A small helical binder against a post-SET domain protein from Solirubrobacterales

The target is a post-SET domain-containing protein from Solirubrobacterales, and the sequence shown may be one domain of it. Post-SET domains are small, cysteine-rich segments usually found beside the catalytic SET domain of lysine methyltransferases.

Target sequence: MESRAERLALNEAAFRVANERAREWEERHQEMETELYLCECGDLSCPERIPLSREAYESVRSDSRRFFCAPGHQITDVETVIERHEHYVVVEKDPEVARLVTETDPRQP

Starting binder, a 72-residue minibinder: SEEEERLEKTIGIALFLADIIEDTESEKDKKILKSLIIQKAAYAENKEKVLEKLRKNGFEEIYELLKSYFQN

Predicted starting complex, target first:
Amino acid sequence: MESRAERLALNEAAFRVANERAREWEERHQEMETELYLCECGDLSCPERIPLSREAYESVRSDSRRFFCAPGHQITDVETVIERHEHYVVVEKDPEVARLVTETDPRQP
Amino acid sequence: SEEEERLEKTIGIALFLADIIEDTESEKDKKILKSLIIQKAAYAENKEKVLEKLRKNGFEEIYELLKSYFQN
Repeated sequence: MESRAERLALNEAAFRVANERAREWEERHQEMETELYLCECGDLSCPERIPLSREAYESVRSDSRRFFCAPGHQITDVETVIERHEHYVVVEKDPEVARLVTETDPRQP
Repeated sequence: SEEEERLEKTIGIALFLADIIEDTESEKDKKILKSLIIQKAAYAENKEKVLEKLRKNGFEEIYELLKSYFQN
């Protein structure tokens, strides 16, 4: 049914939904500051959460093709590392799945 | 141990997702998030511990969802 690239992109998009809802929850409640987000790699079993500043998180969300993951969790045959940081890398999904990750982006109209 | 640390991380993610699911109004997003918490818990080495923590923290509906899923 779905290609491997599409399946991985859907996993990452699901993590993005969770992180977006967490950010909205934090804004409304503002009790325990948490900047720990789910690692947005394609591995559904990944137990990692990653510290990002609010600004770093928003930078990733500025483009529907961008996701972040723990260093080494990127899958370079379906995405390209565009930033490397101490606790995470930012990846950009290949054009093959650009429409899919755009259509599933909570920030797209 | 490493197994215990991974389990604690998984429990943390499950509680995190449970909070978000209960706060989410969008049925489309809820469906995505419910699928995600099921899959995260399915990979847990000790699923019963995950279920126990969800129930103890008051996530009864999510507890029942996961319990029904893991019994079949």

The site on the target has two parts. One is a helix that offers a greasy strip (A14, F15, V17, A18, A22, W25) edged with charge (R21, E26, R28) and H29. The other is the loop L44 to E48, flanked by L38 and R49 on strands. The starting binder lays two helices here. On its first helix, R6 and K9 face the loop, I13, F16 and I20 supply greasy contacts, and D23 pairs with the target's R28. On its second, D29, I32, L33 and L36 follow the target helix, while Q39, K40 and Y43 reach the loop.

The structures are modelled, and every effect reported below rests on an interface score from a structure prediction model, not on a measurement; whether any of these designs really binds is unknown. Each variant is compared with the incumbent, the best design so far, and replaces it only if it is predicted to be better.

1. Q: The binder's K40, on helix 2, packs against the target's F15 and L44 and hydrogen-bonds to the backbone of L44 and C46. Does K to Y at position 40 leave the predicted binding affinity intact?
A: No, predicted affinity increases, and this variant becomes the incumbent. Y40 packs on L44 and S45 and keeps the hydrogen bond to the backbone of C46, though not the one to L44. A likely reason is that tyrosine sheds lysine's charge yet still has a polar group to offer the loop.

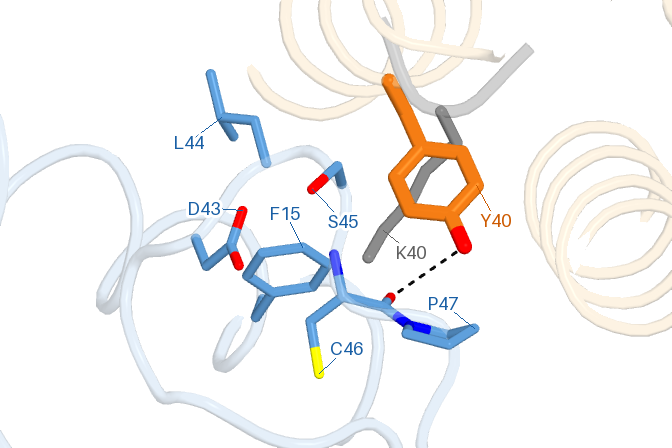
K to Y at position 40, with the old side chain in gray, the new one in orange and the target's residues, including F15, L44, S45 and C46, in blue. In every panel, a dashed line is a polar contact in that particular model; the text goes by what most predictions agree on, which may be fewer bonds.

2. Q: I20, on helix 1, packs on the target's R21 and A22. Is the I to V variant at position 20 predicted to be worse at binding the target than the incumbent?
A: No, it is predicted to be about equivalent, so the incumbent stays. V20 still packs on R21 but no longer on A22. Valine is only slightly smaller and just as greasy, which probably explains why so little changes.

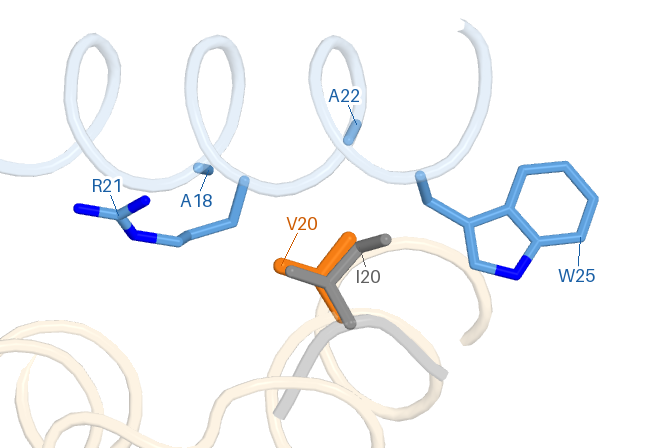
I to V at position 20, shown with the target's A18, R21, A22 and W25.

3. Q: Two changes come together on helix 1: R to Y at position 6 and K to V at position 9. R6 hydrogen-bonds to S45, both backbone and side chain, and packs on P47; K9 packs on P47 and forms a salt bridge with E48. Would you expect the pair to help this binder engage the target?
A: No, the pair is predicted to hinder engagement badly, and the incumbent stays. Y6 and V9 both still pack on P47, but the hydrogen bonds from position 6 and the salt bridge from position 9 are gone. Losing these polar links to the loop is the likely cause, though this variant cannot say which change costs more.

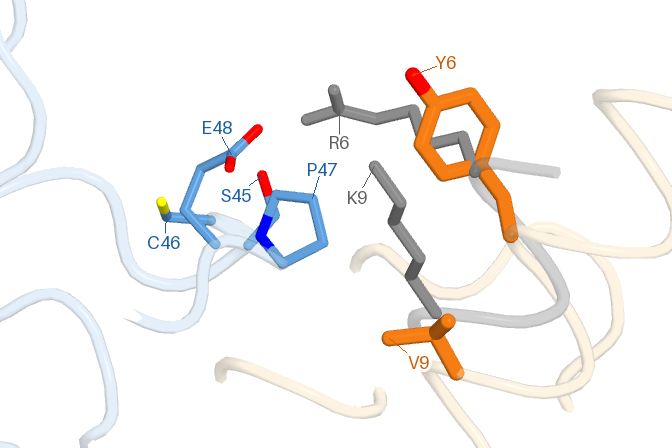
R to Y at position 6 and K to V at position 9, shown with the target's S45, C46, P47 and E48.

4. Q: L36, on helix 2, packs on the target's A14 and F15. Does L to I at position 36 leave the predicted affinity intact?
A: No, predicted affinity increases, and this variant is the new incumbent. I36 packs on the same two residues, A14 and F15. Elsewhere some contacts appear and others vanish, so the contacts do not explain the gain.

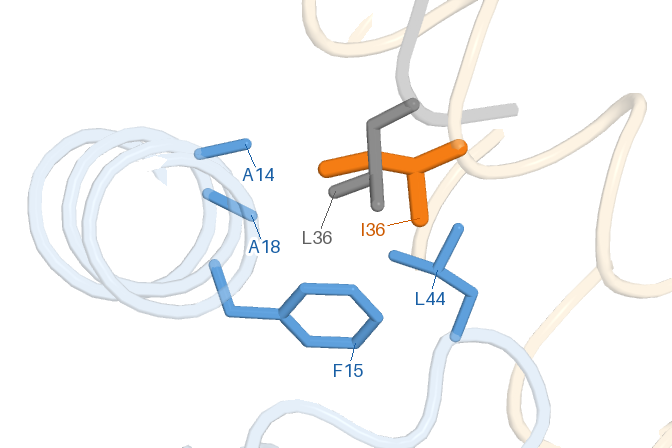
L to I at position 36, shown with the target's A14, F15, A18 and L44.

5. Q: This variant combines D to H at position 19 with Y to H at position 43. D19, on helix 1, only grazes the target's W25, while Y43, on helix 2, packs on S45. Is it predicted to be worse at binding than the incumbent?
A: Yes, it is predicted to be far worse, and the incumbent stays. Both histidines keep the contacts of the residues they replace. R6 loses its hydrogen bond to the side chain of S45, and D29 no longer packs on R21, but these shifts hardly account for so large a drop. Nor can the blame be divided between the two changes.

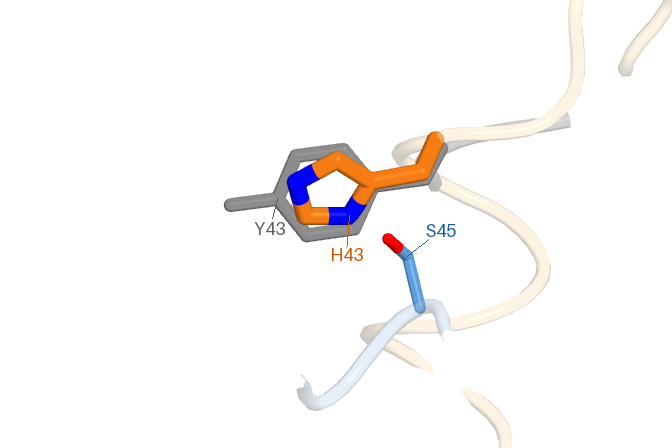
Y to H at position 43, shown with the target's S45.

6. Q: I to L at position 20 is joined by E to S at position 22, both on helix 1. I20 packs on the target's R21 and A22; E22 has no steady contact with the target. Would you expect this to help the binder engage?
A: No, predicted engagement seems unaffected, and the incumbent stays. L20 packs on A22 and W25 instead of R21 and A22, and S22 still touches nothing steadily. Leucine is as greasy as isoleucine and similar in size, which fits the flat result.

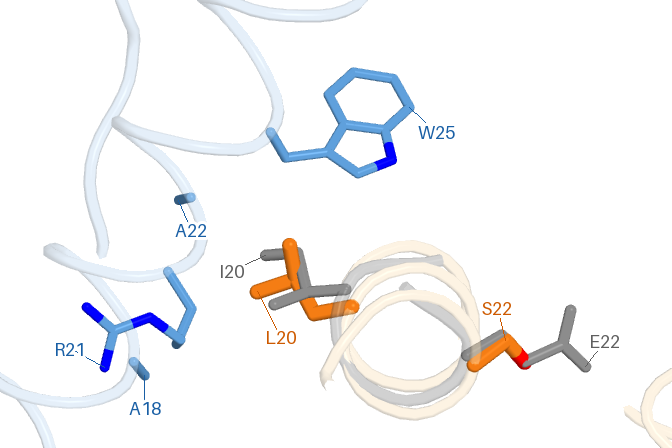
I to L at position 20 and E to S at position 22, shown with the target's A18, R21, A22 and W25.

7. Q: F16, in the middle of helix 1, packs on the target's A22 and L38. Does F to G at position 16 leave the predicted affinity intact?
A: No, predicted affinity drops sharply, and the incumbent stays. G16 makes no steady contact with the target. Glycine has no side chain to replace the greasy ring, which is the probable reason.

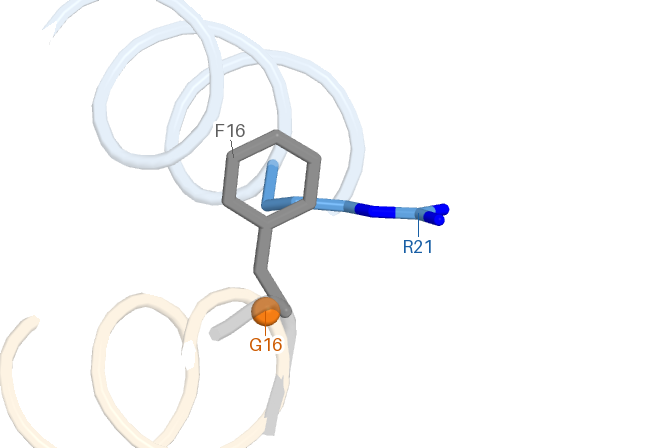
F to G at position 16, with the old binder laid onto the new pose and the target's R21 drawn.

8. Q: Here R to A at position 6 is paired with D to E at position 29. R6 hydrogen-bonds to S45 and packs on P47; D29, on helix 2, packs on V17 and R21 and forms a salt bridge with R21. Is the variant predicted to be worse at binding than the incumbent?
A: Yes, it is predicted to be far worse, and the incumbent stays. The model does not settle on a reliable placement, so no new contacts can be read. Alanine cannot supply arginine's side-chain hydrogen bonds, which may contribute, but the share due to D29E is unknown.

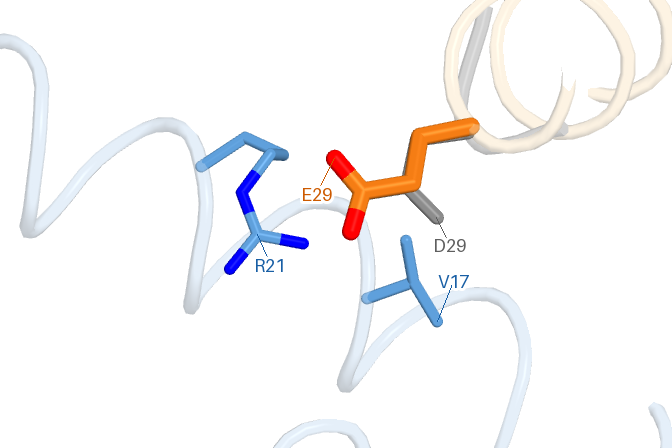
D to E at position 29, with the variant laid onto the earlier design's pose, shown with the target's V17 and R21.

9. Q: R to Y at position 6 returns, now with I to Y at position 36. R6 holds S45 and P47 as before, and I36 packs on A14 and F15. Would you expect the two changes to help this binder engage the target?
A: No, they are predicted to hinder engagement severely, and the incumbent stays. Again the predicted placement is too uncertain to give contacts. Tyrosine is much bulkier than isoleucine and may fit poorly at position 36, but R6Y changes at the same time, so that remains a guess.

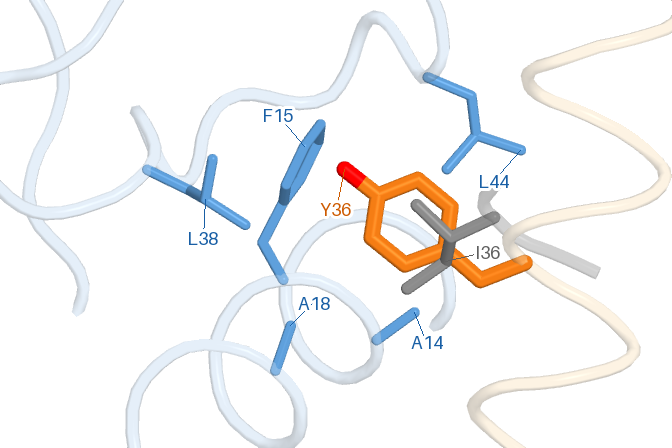
I to Y at position 36, shown with the target's A14, F15, A18, L38 and L44.

10. Q: D23, near the end of helix 1, packs on the target's W25 and forms a salt bridge with R28. Does D to W at position 23 leave the predicted affinity intact?
A: No, predicted affinity falls steeply, and the incumbent stays. W23 packs on W25 and H29, so aromatic contact is gained while the salt bridge is lost. The likely reading is that a negative charge beside R28 is worth more here than another large ring.

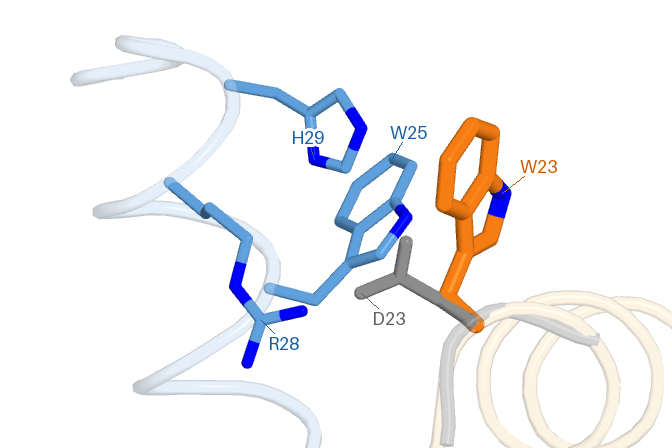
D to W at position 23, shown with the target's W25, R28 and H29.

11. Q: R6 is now changed alone, R to M. In the incumbent it hydrogen-bonds to the backbone and side chain of S45 and packs on P47. Is this variant predicted to be worse at binding the target?
A: Yes, it is predicted to be worse, though not by the large margin of the paired variants that altered R6, and the incumbent stays. M6 keeps its packing on P47 but makes no hydrogen bond to S45. This points to arginine's polar end as what matters, since a long greasy chain does not replace it.

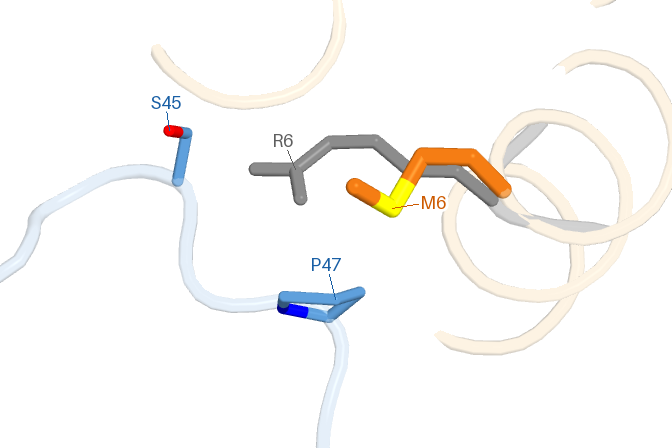
R to M at position 6, shown with the target's S45 and P47.

12. Q: Y40 packs on the target's F15, S45 and C46 and hydrogen-bonds to the backbone of C46. Would you expect Y to F at position 40 to help the binder engage?
A: No, it is predicted to hinder engagement strongly, and the incumbent stays. F40 still packs on F15 and S45 but loses both its packing on C46 and the hydrogen bond. The change removes just one hydroxyl group, so the lost hydrogen bond is the likeliest reason.

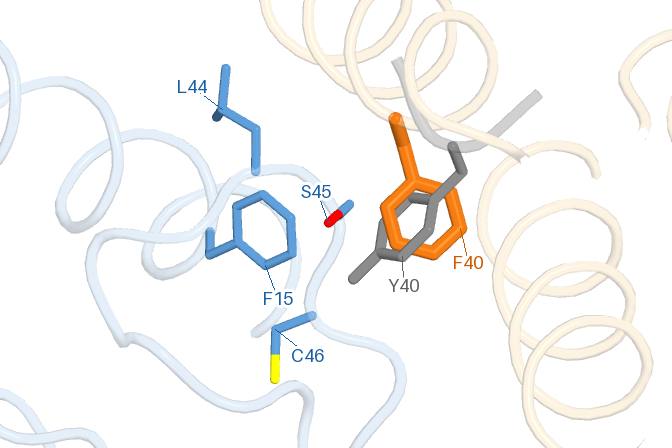
Y to F at position 40, shown with the target's F15, L44, S45 and C46.

13. Q: D29, on helix 2, packs on V17 and R21 and forms a salt bridge with R21. Does D to P at position 29 leave the predicted affinity intact?
A: No, predicted affinity drops heavily, and the incumbent stays. No trustworthy placement emerges, so the new contacts are unknown. Proline lacks aspartate's negative charge and so cannot pair with R21, which probably contributes.

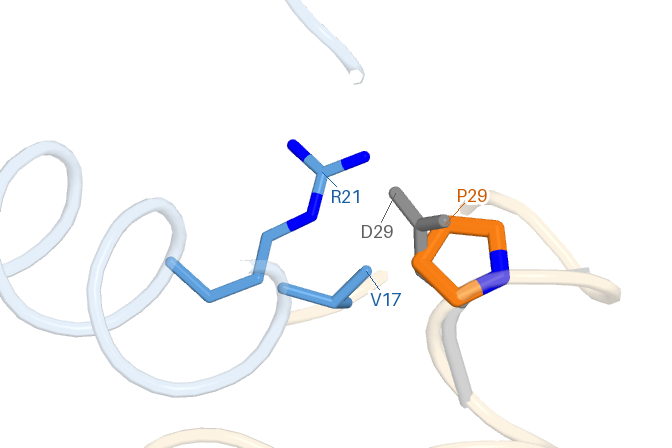
D to P at position 29, shown with the target's V17 and R21.

14. Q: T to I at position 24, in the loop after helix 1, comes with Y to Q at position 40. T24 only grazes the target's R21; Y40 packs on F15, S45 and C46 and hydrogen-bonds to the backbone of C46. Is the variant predicted to be worse at binding than the incumbent?
A: No, it is predicted to be better, and it becomes the incumbent. Q40 hydrogen-bonds to the backbone of both L44 and C46 and packs on S45, while I24 packs on R21. An uncharged polar side chain at 40 seems to suit the loop, but the two changes arrive together and neither can claim the gain.

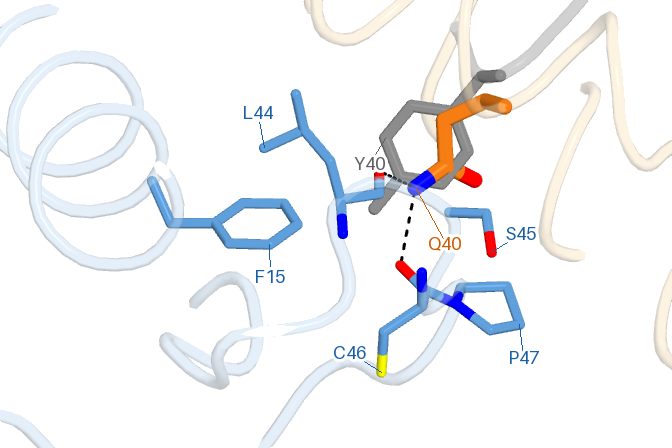
Y to Q at position 40, shown with the target's F15, L44, S45, C46 and P47.

15. Q: Two neighbours on helix 2 change: Q to M at position 39 and Y to N at position 43. Q39 packs on the target's L44, and Y43 packs on S45. Would you expect this to help the binder engage the target?
A: No, predicted engagement seems unaffected, and the incumbent stays. M39 still packs on L44 and N43 on S45, which fits the flat result. Any opposing effects of the two changes would be hidden.

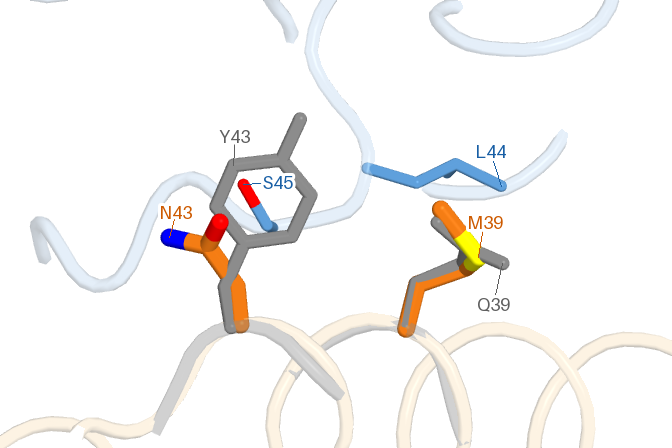
Q to M at position 39 and Y to N at position 43, shown with the target's L44 and S45.

16. Q: G12, within helix 1, only grazes the target's R49. Does G to P at position 12 leave the predicted affinity intact?
A: No, predicted affinity drops greatly, and the incumbent stays. P12 grazes R49 just as glycine did, and R6 and K9 even gain contacts. The damage more likely lies in the binder itself, since proline tends to disrupt a helix.

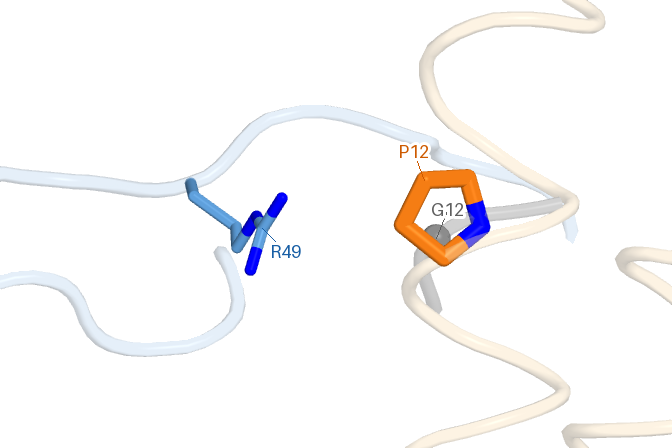
G to P at position 12, shown with the target's R49.

The best design overall is therefore the variant with I24 and Q40, which also carries I36. It is predicted to be far better than the starting binder, with a confidently modelled interface.

Final binder sequence: SEEEERLEKTIGIALFLADIIEDIESEKDKKILKSIIIQQAAYAENKEKVLEKLRKNGFEEIYELLKSYFQN

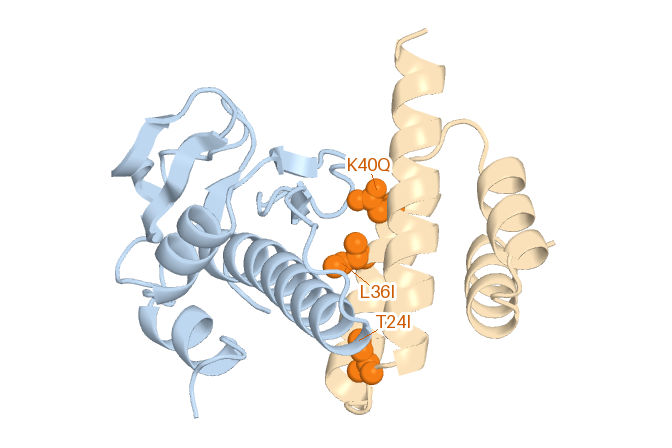
The whole final complex, with the target in pale blue, the binder in pale orange and the side chains that differ from the start as orange spheres.

Q: What does this target want from a binder?
A: The predictions favor greasy side chains along the target's helix and polar ones at its loop and charged edge. At position 16 a large greasy residue is favored over glycine. Position 20 accepts isoleucine, valine or leucine, the last tested alongside E22S. Position 36 favors isoleucine over leucine; tyrosine there is doubtful, having been tried only with R6Y. I13, I32 and L33 also line the interface, but were never changed.

At the loop, arginine is favored at position 6, where methionine alone is predicted to be worse. K9 pairs with E48, though its value was never tested alone. Position 40 favors an uncharged side chain that can hydrogen-bond to the loop's backbone: tyrosine is predicted to beat both lysine and phenylalanine, and glutamine does well alongside I24. Aspartate is favored at 23, beside R28, and at 29, beside R21; glutamate at 29 is unresolved. Positions 39 and 43 tolerate methionine and asparagine together, while histidine at 43 fared badly only in company with D19H.

What to avoid, on these predictions, is proline at positions 12 and 29, and trading a polar link for greasy or aromatic bulk at positions 6, 23 and 40.